Scientist: The target is a ParB/Sulfiredoxin domain-containing protein from Bacillaceae.

Target sequence: MKPEGTEKFILLDQIIVTEEFLNSKPSVDKMQQAINHVERTGYLDEPITIKRNTKILTDGYTRYLAAQKMGIDLFPIIFENKV

Starting minibinder: SVRDWIRRNRKAMKMIAANLFSSYRNGEITREEMDENAAEAVEELLEDAGPGVDKDEARREGRAFLEREFERLAQ

Structure prediction before any mutation:
């Protein structure tokens, strides 16, 4: 099973997280919601957004952290459209 | 400082270089596209660099770092 809209699965080690996100404080409530969903279903509730070529994460950092904490190594992703 | 910024982002830059060079080697992007994406990646990493980082120097040094990684990967 996978979250709706997933375009591809990418390994955790391929996703680049910027200092902006690393220094952010993720919502405790959003983190817990994502963790609960993974515990219930085995997969994330929504895909993570990354840039296609660099693989830099642009959205879904809370879900990234929750999935990482839950031991998920294969991440469902959507590619950000280049603008 | 730019040196500290490079150090903090060293792992990210190595991963970015590996991703871009892989796409280039596989024919998915041209060399020109690889260079464009490298410049874009440096801008993304600079978004939260803080006031002590000279951005023009960081752009030069970050791009130099990625180019050196491309050369290493090409050997």

Colleague: All structures and outcomes here are computed predictions, not measurements.

Scientist: Is the binder mutation I16V an improvement or a regression over the start, our first reference?

Colleague: Neither; predicted binding is on par, so the reference stays. On helix 1, the binder's isoleucine rests against target I16, T54 and I56, and the smaller valine keeps all but T54. Elsewhere, binder M15 loses target Q14, while binder L45 gains target T18.

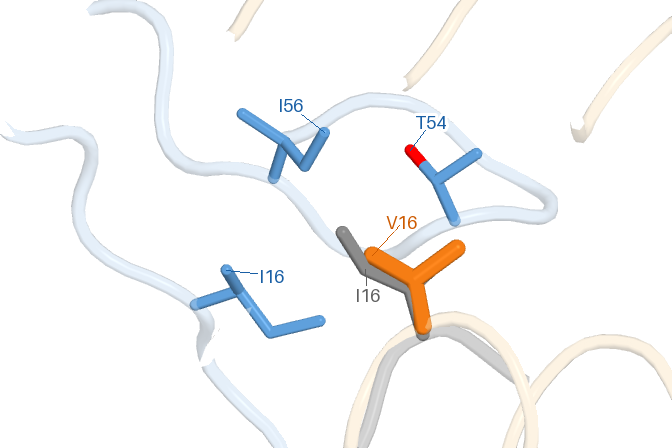
I16V beside target I16, T54 and I56, with the old side chain gray, the new one orange and target residues blue. Only one of the repeated predictions is pictured each time, with dashes for its possible hydrogen bonds; some don't hold up in repeat predictions, and the text doesn't count them.

Scientist: Is binding preserved with I16M?

Colleague: No, it's predicted to be reduced. The candidate has no reliable placement, so methionine's contacts are unknown. Since valine is tolerated, I infer that the patch around target I16 and I56 prefers a compact, branched side chain to a long, flexible one.

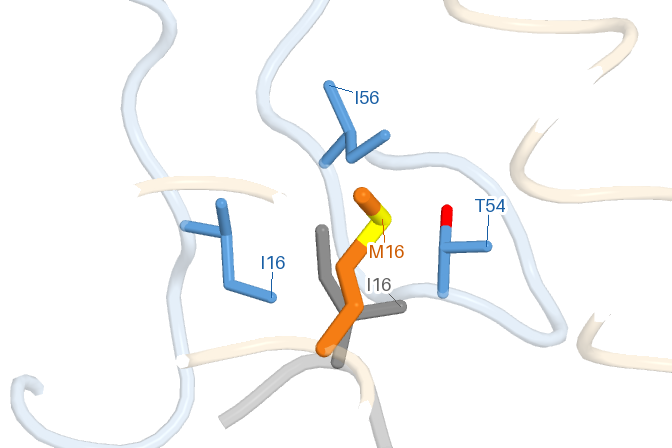
I16M with target I16, T54 and I56.

Scientist: Suppose E40A, L45A and E47N go into helix 2 together. What happens to binding?

Colleague: It is expected to weaken. In the reference, binder E40 forms a salt bridge with target K51, L45 grazes target T18, and E47 lies near the like-charged target E20. The new arrangement is uncertain. Alanine cannot make that salt bridge, which may matter, but no single mutation can take the blame.

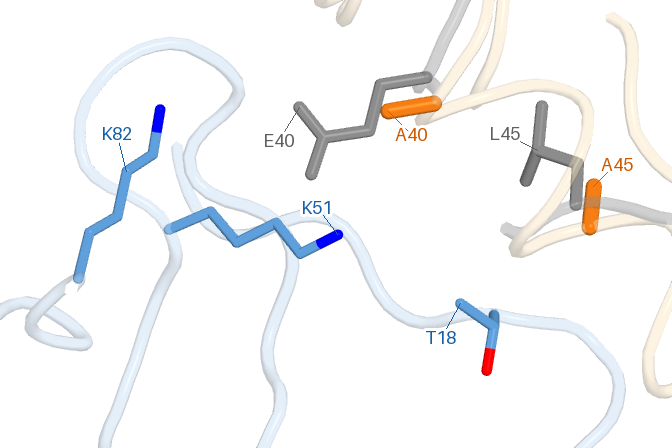
E40A and L45A with target T18, K51 and K82.

Scientist: What happens to affinity with D48G?

Colleague: Predicted affinity rises sharply, and this becomes the reference. The helix 2 aspartate lies against target E20 and hydrogen-bonds to target N23. Glycine only brushes target E19 and E20, while binder N9 gains a hydrogen bond to target E19. Removing a negative charge beside these glutamates probably outweighs the lost contacts.

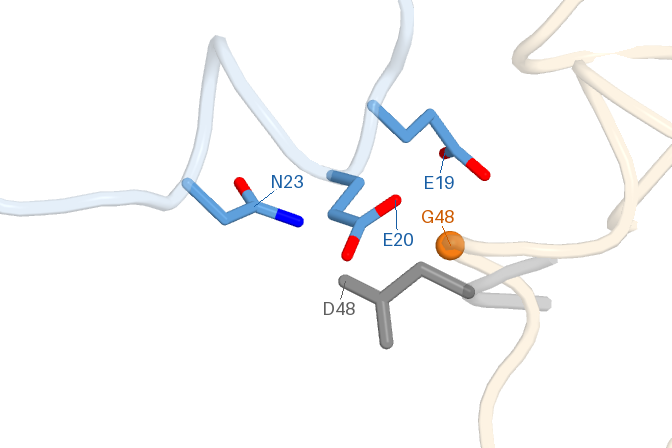
D48G with target E19, E20 and N23.

Scientist: What consequence do A12L, E40Q and A41L have?

Colleague: Modelled binding becomes much weaker, with no dependable bound structure. In the reference, binder A12 on helix 1 just reaches target I16, and A41 on helix 2 just reaches target T54 and I56. Leucines might crowd those spaces, and glutamine lacks the charge to pair with target K51. These effects can't be separated.

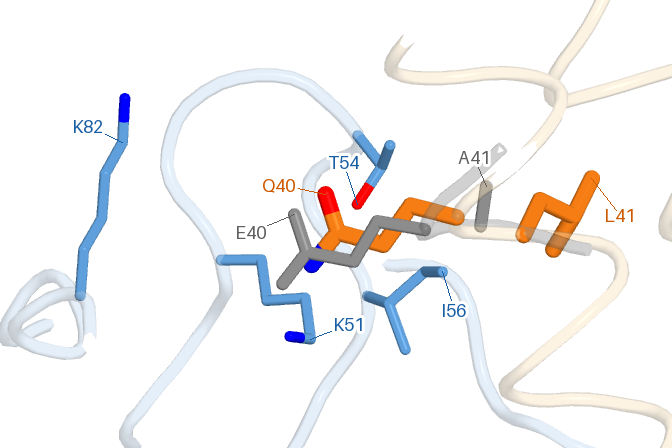
E40Q and A41L with target K51, T54, I56 and K82.

Scientist: Is K11R an improvement or a regression over the reference?

Colleague: Neither; it is predicted to bind about as well and isn't kept. Both side chains are positive, and neither makes lasting contact with the target from this helix 1 position.

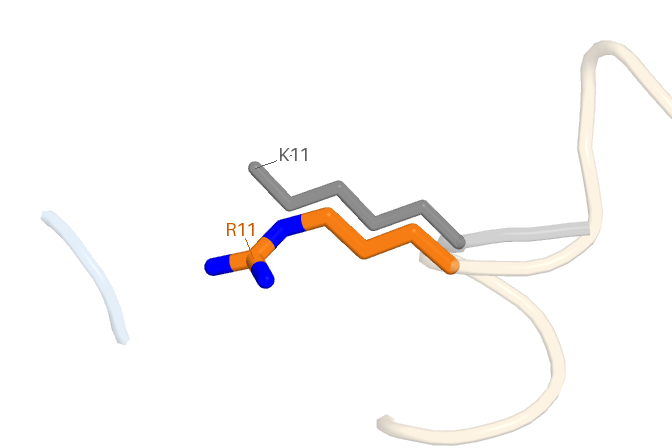
K11R, with no target residue near enough to draw.

Scientist: Is binding preserved in the L45S candidate?

Colleague: No, predicted binding is reduced. The helix 2 leucine lightly touches target T18, whereas serine skims target E19, and binder R8 stops packing against that glutamate. Leucine's nonpolar bulk may help hold the helices in position, despite its slight direct contact.

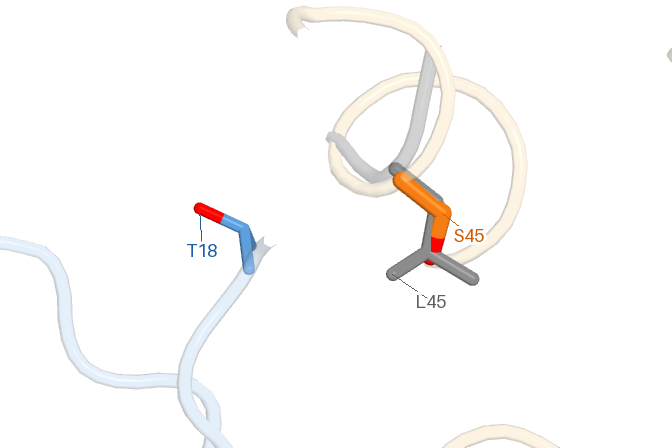
L45S with target T18.

Scientist: Suppose A12P is introduced. What happens to binding?

Colleague: Probably little change, according to the prediction, so alanine stays. Both residues make only glancing contact with target I16. Proline often disrupts a helix, and binder E44 loses its salt bridge to target K51, yet neither brings an evident cost here.

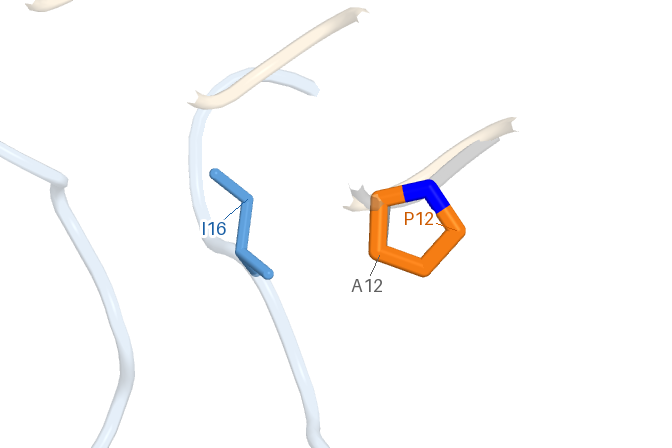
A12P with target I16.

Scientist: What happens to affinity with A12N, N19S and G48D?

Colleague: Computed affinity falls steeply. Binder N12 now presses against target I16 and hydrogen-bonds to the backbone of target V17. Also on helix 1, N19 bonds to the target's T54 backbone and leans on its K55; serine bonds instead to the target's N53 backbone and to K55. Binder D48 packs against target E19 and E20 and bonds to their backbone, but brings its charge close to E19, which binder N9 no longer packs against.

Scientist: Why don't the added hydrogen bonds help?

Colleague: Repulsion may outweigh them. The aspartate is the main suspect, because replacing it alone gives a large predicted gain, though the other mutations could contribute.

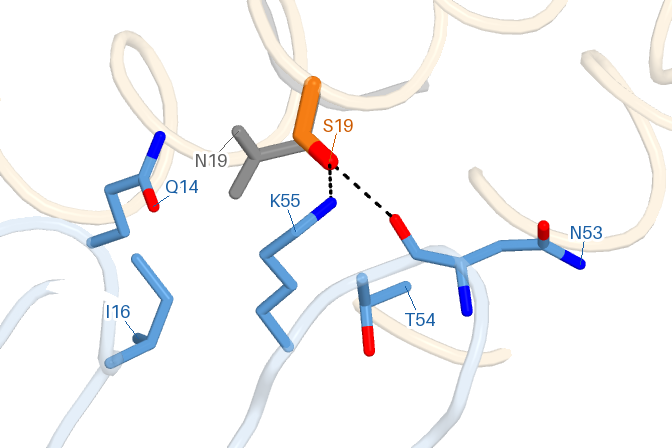
N19S with target Q14, I16, N53, T54 and K55.

Scientist: What consequence does E47R have?

Colleague: Predicted binding becomes stronger, so the reference now carries D48G and E47R. On helix 2, a glutamate near target E20 gives way to an arginine that rests against it. No salt bridge appears there, but a positive charge plausibly suits this acidic patch. Binder N19 also gains packing with target T54, while binder E44 loses its salt bridge to target K51.

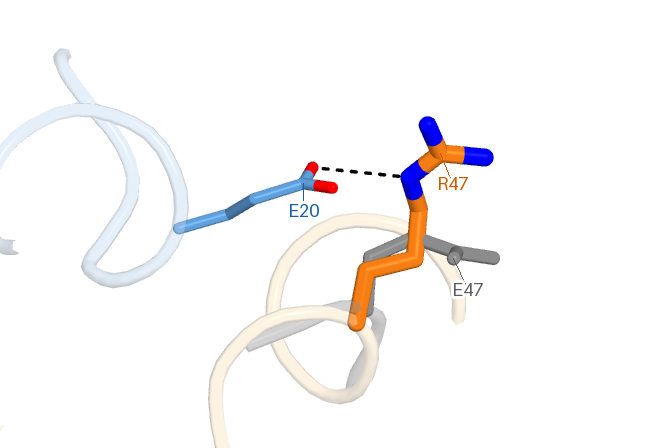
E47R with target E20.

Scientist: Against this reference, is K11R an improvement or a regression?

Colleague: Neither; modelled binding is again level, and lysine stays. As before, neither residue steadily engages the target.

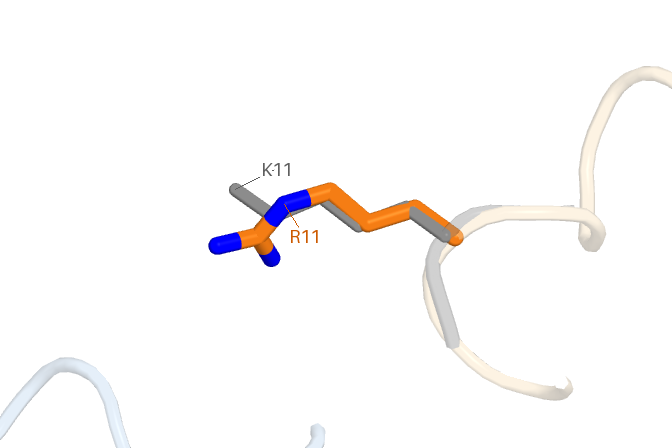
K11R, with no target residue within drawing range.

Scientist: Is binding preserved with W5N, R8A and L20S in helix 1?

Colleague: No, it's predicted to be greatly reduced, and the candidate can't be placed with confidence. In the reference, binder W5 grazes target E19, R8 packs and forms a salt bridge with that glutamate, and L20 covers target N53 and T54. The smaller replacements give up both charge and nonpolar surface, but which loss matters most is unresolved.

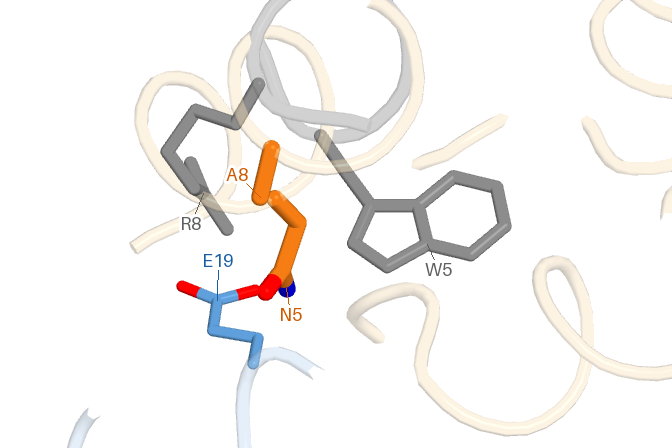
R8A and W5N with target E19.

Scientist: Suppose N19D, L20F and R47K are introduced. What happens?

Colleague: Binding is expected to weaken greatly, and the new contacts are uncertain. Aspartate lacks the amide that binder N19 may use to bond to the target's T54 backbone. Phenylalanine could be too bulky against target N53 and T54, and lysine, though still positive, may not match arginine's fit against target E20. Any of these could contribute.

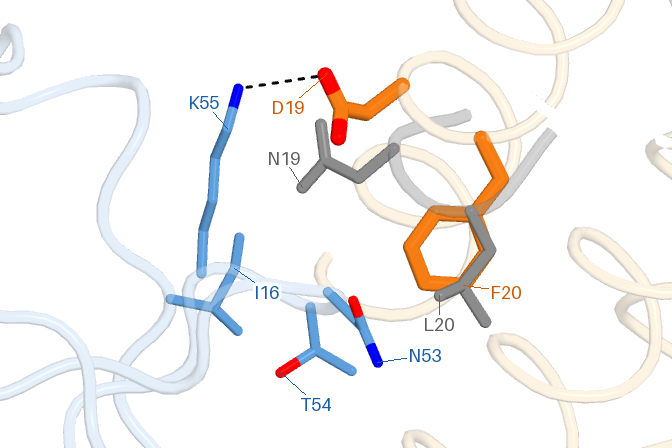
N19D and L20F with target I16, N53, T54 and K55.

Scientist: What happens to affinity with I16N?

Colleague: Predicted affinity drops a long way, leaving no trustworthy pose. Asparagine is near isoleucine in size but polar, probably a poor partner for target I16 and I56. Together with valine and methionine, it suggests that this position needs both nonpolar character and a compact, branched shape.

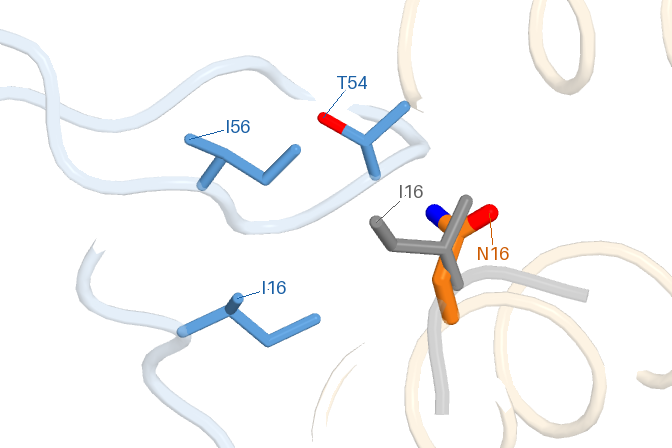
I16N with target I16, T54 and I56.

Scientist: What consequence does N9H have?

Colleague: Computed binding becomes far weaker. The helix 1 asparagine both touches and hydrogen-bonds to target E19; histidine keeps the touch but loses the bond. That bond seems important, and the ring may be unable to point a donor the same way.

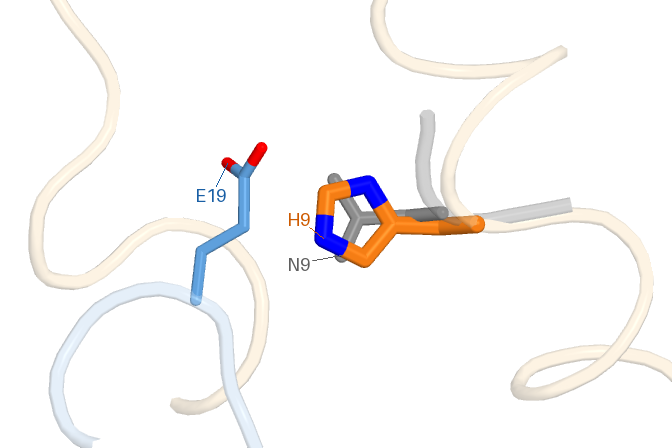
N9H with target E19.

Scientist: Is the candidate with E32R, N37E and E44I in helix 2 an improvement or a regression?

Colleague: A predicted improvement, and it becomes the reference. Binder N37 only skims target N53, T54 and V83, whereas E37 packs and hydrogen-bonds with N53. Binder S23 gains a bond to the same residue. Binder E44 has just marginal contact with target T18, K51 and I56, while I44 settles against the nonpolar I56. Binder position 32 makes no stable target contact either way. The new bonds and packing plausibly help, but no mutation is tested alone.

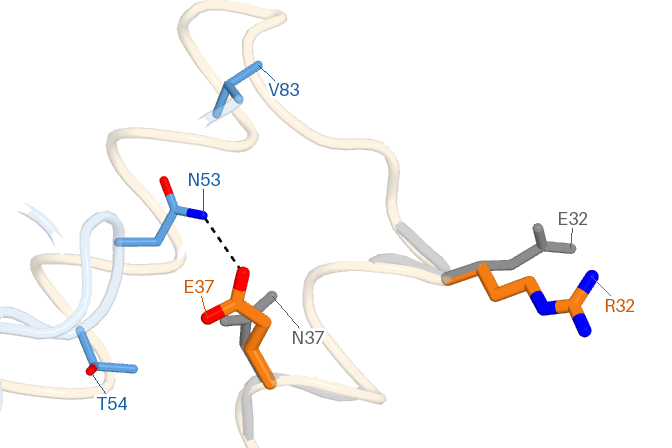
N37E and E32R with target N53, T54 and V83.

Scientist: Which design is best overall?

Colleague: That one, carrying E32R, N37E, E44I, E47R and D48G. It is predicted to bind far better than the start, with a confidently modelled interface.

Final sequence: SVRDWIRRNRKAMKMIAANLFSSYRNGEITRREMDEEAAEAVEILLRGAGPGVDKDEARREGRAFLEREFERLAQ

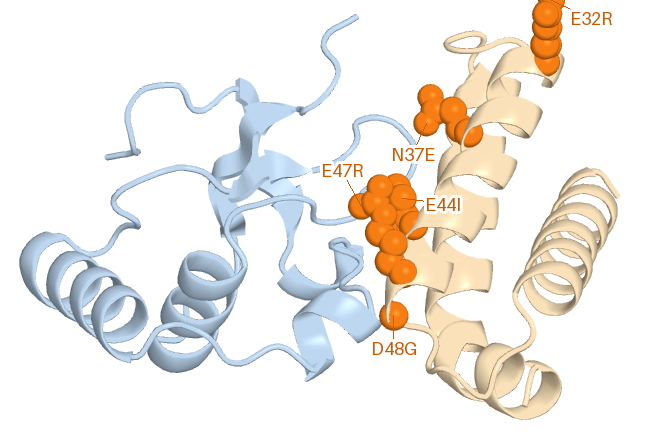
The whole final complex, with the target pale blue, the binder pale orange and side chains that differ from the start as orange spheres.

Scientist: So what does this target want from a binder?

Colleague: The predictions favor a branched, nonpolar residue at binder position 16, isoleucine or valine, against target I56. Around it, binder M15 meets target Q14 and I16, L20 meets target N53 and T54, and I44 meets target I56, though their individual worth is untested.

At the target's acidic E19 and E20, they favor hydrogen-bond donors and positive charge: binder N9, R47 and probably R8, with glycine in place of aspartate at 48. Along the target's loop, the best design uses polar partners: binder N19 for the T54 backbone, S23 and E37 for N53, and the acidic E40 for K51. Support for those comes only from modelled contacts and combined mutations.

In the binder, the predictions argue against acidic residues at 47 and 48, methionine or asparagine at 16, histidine at 9 and serine at 45.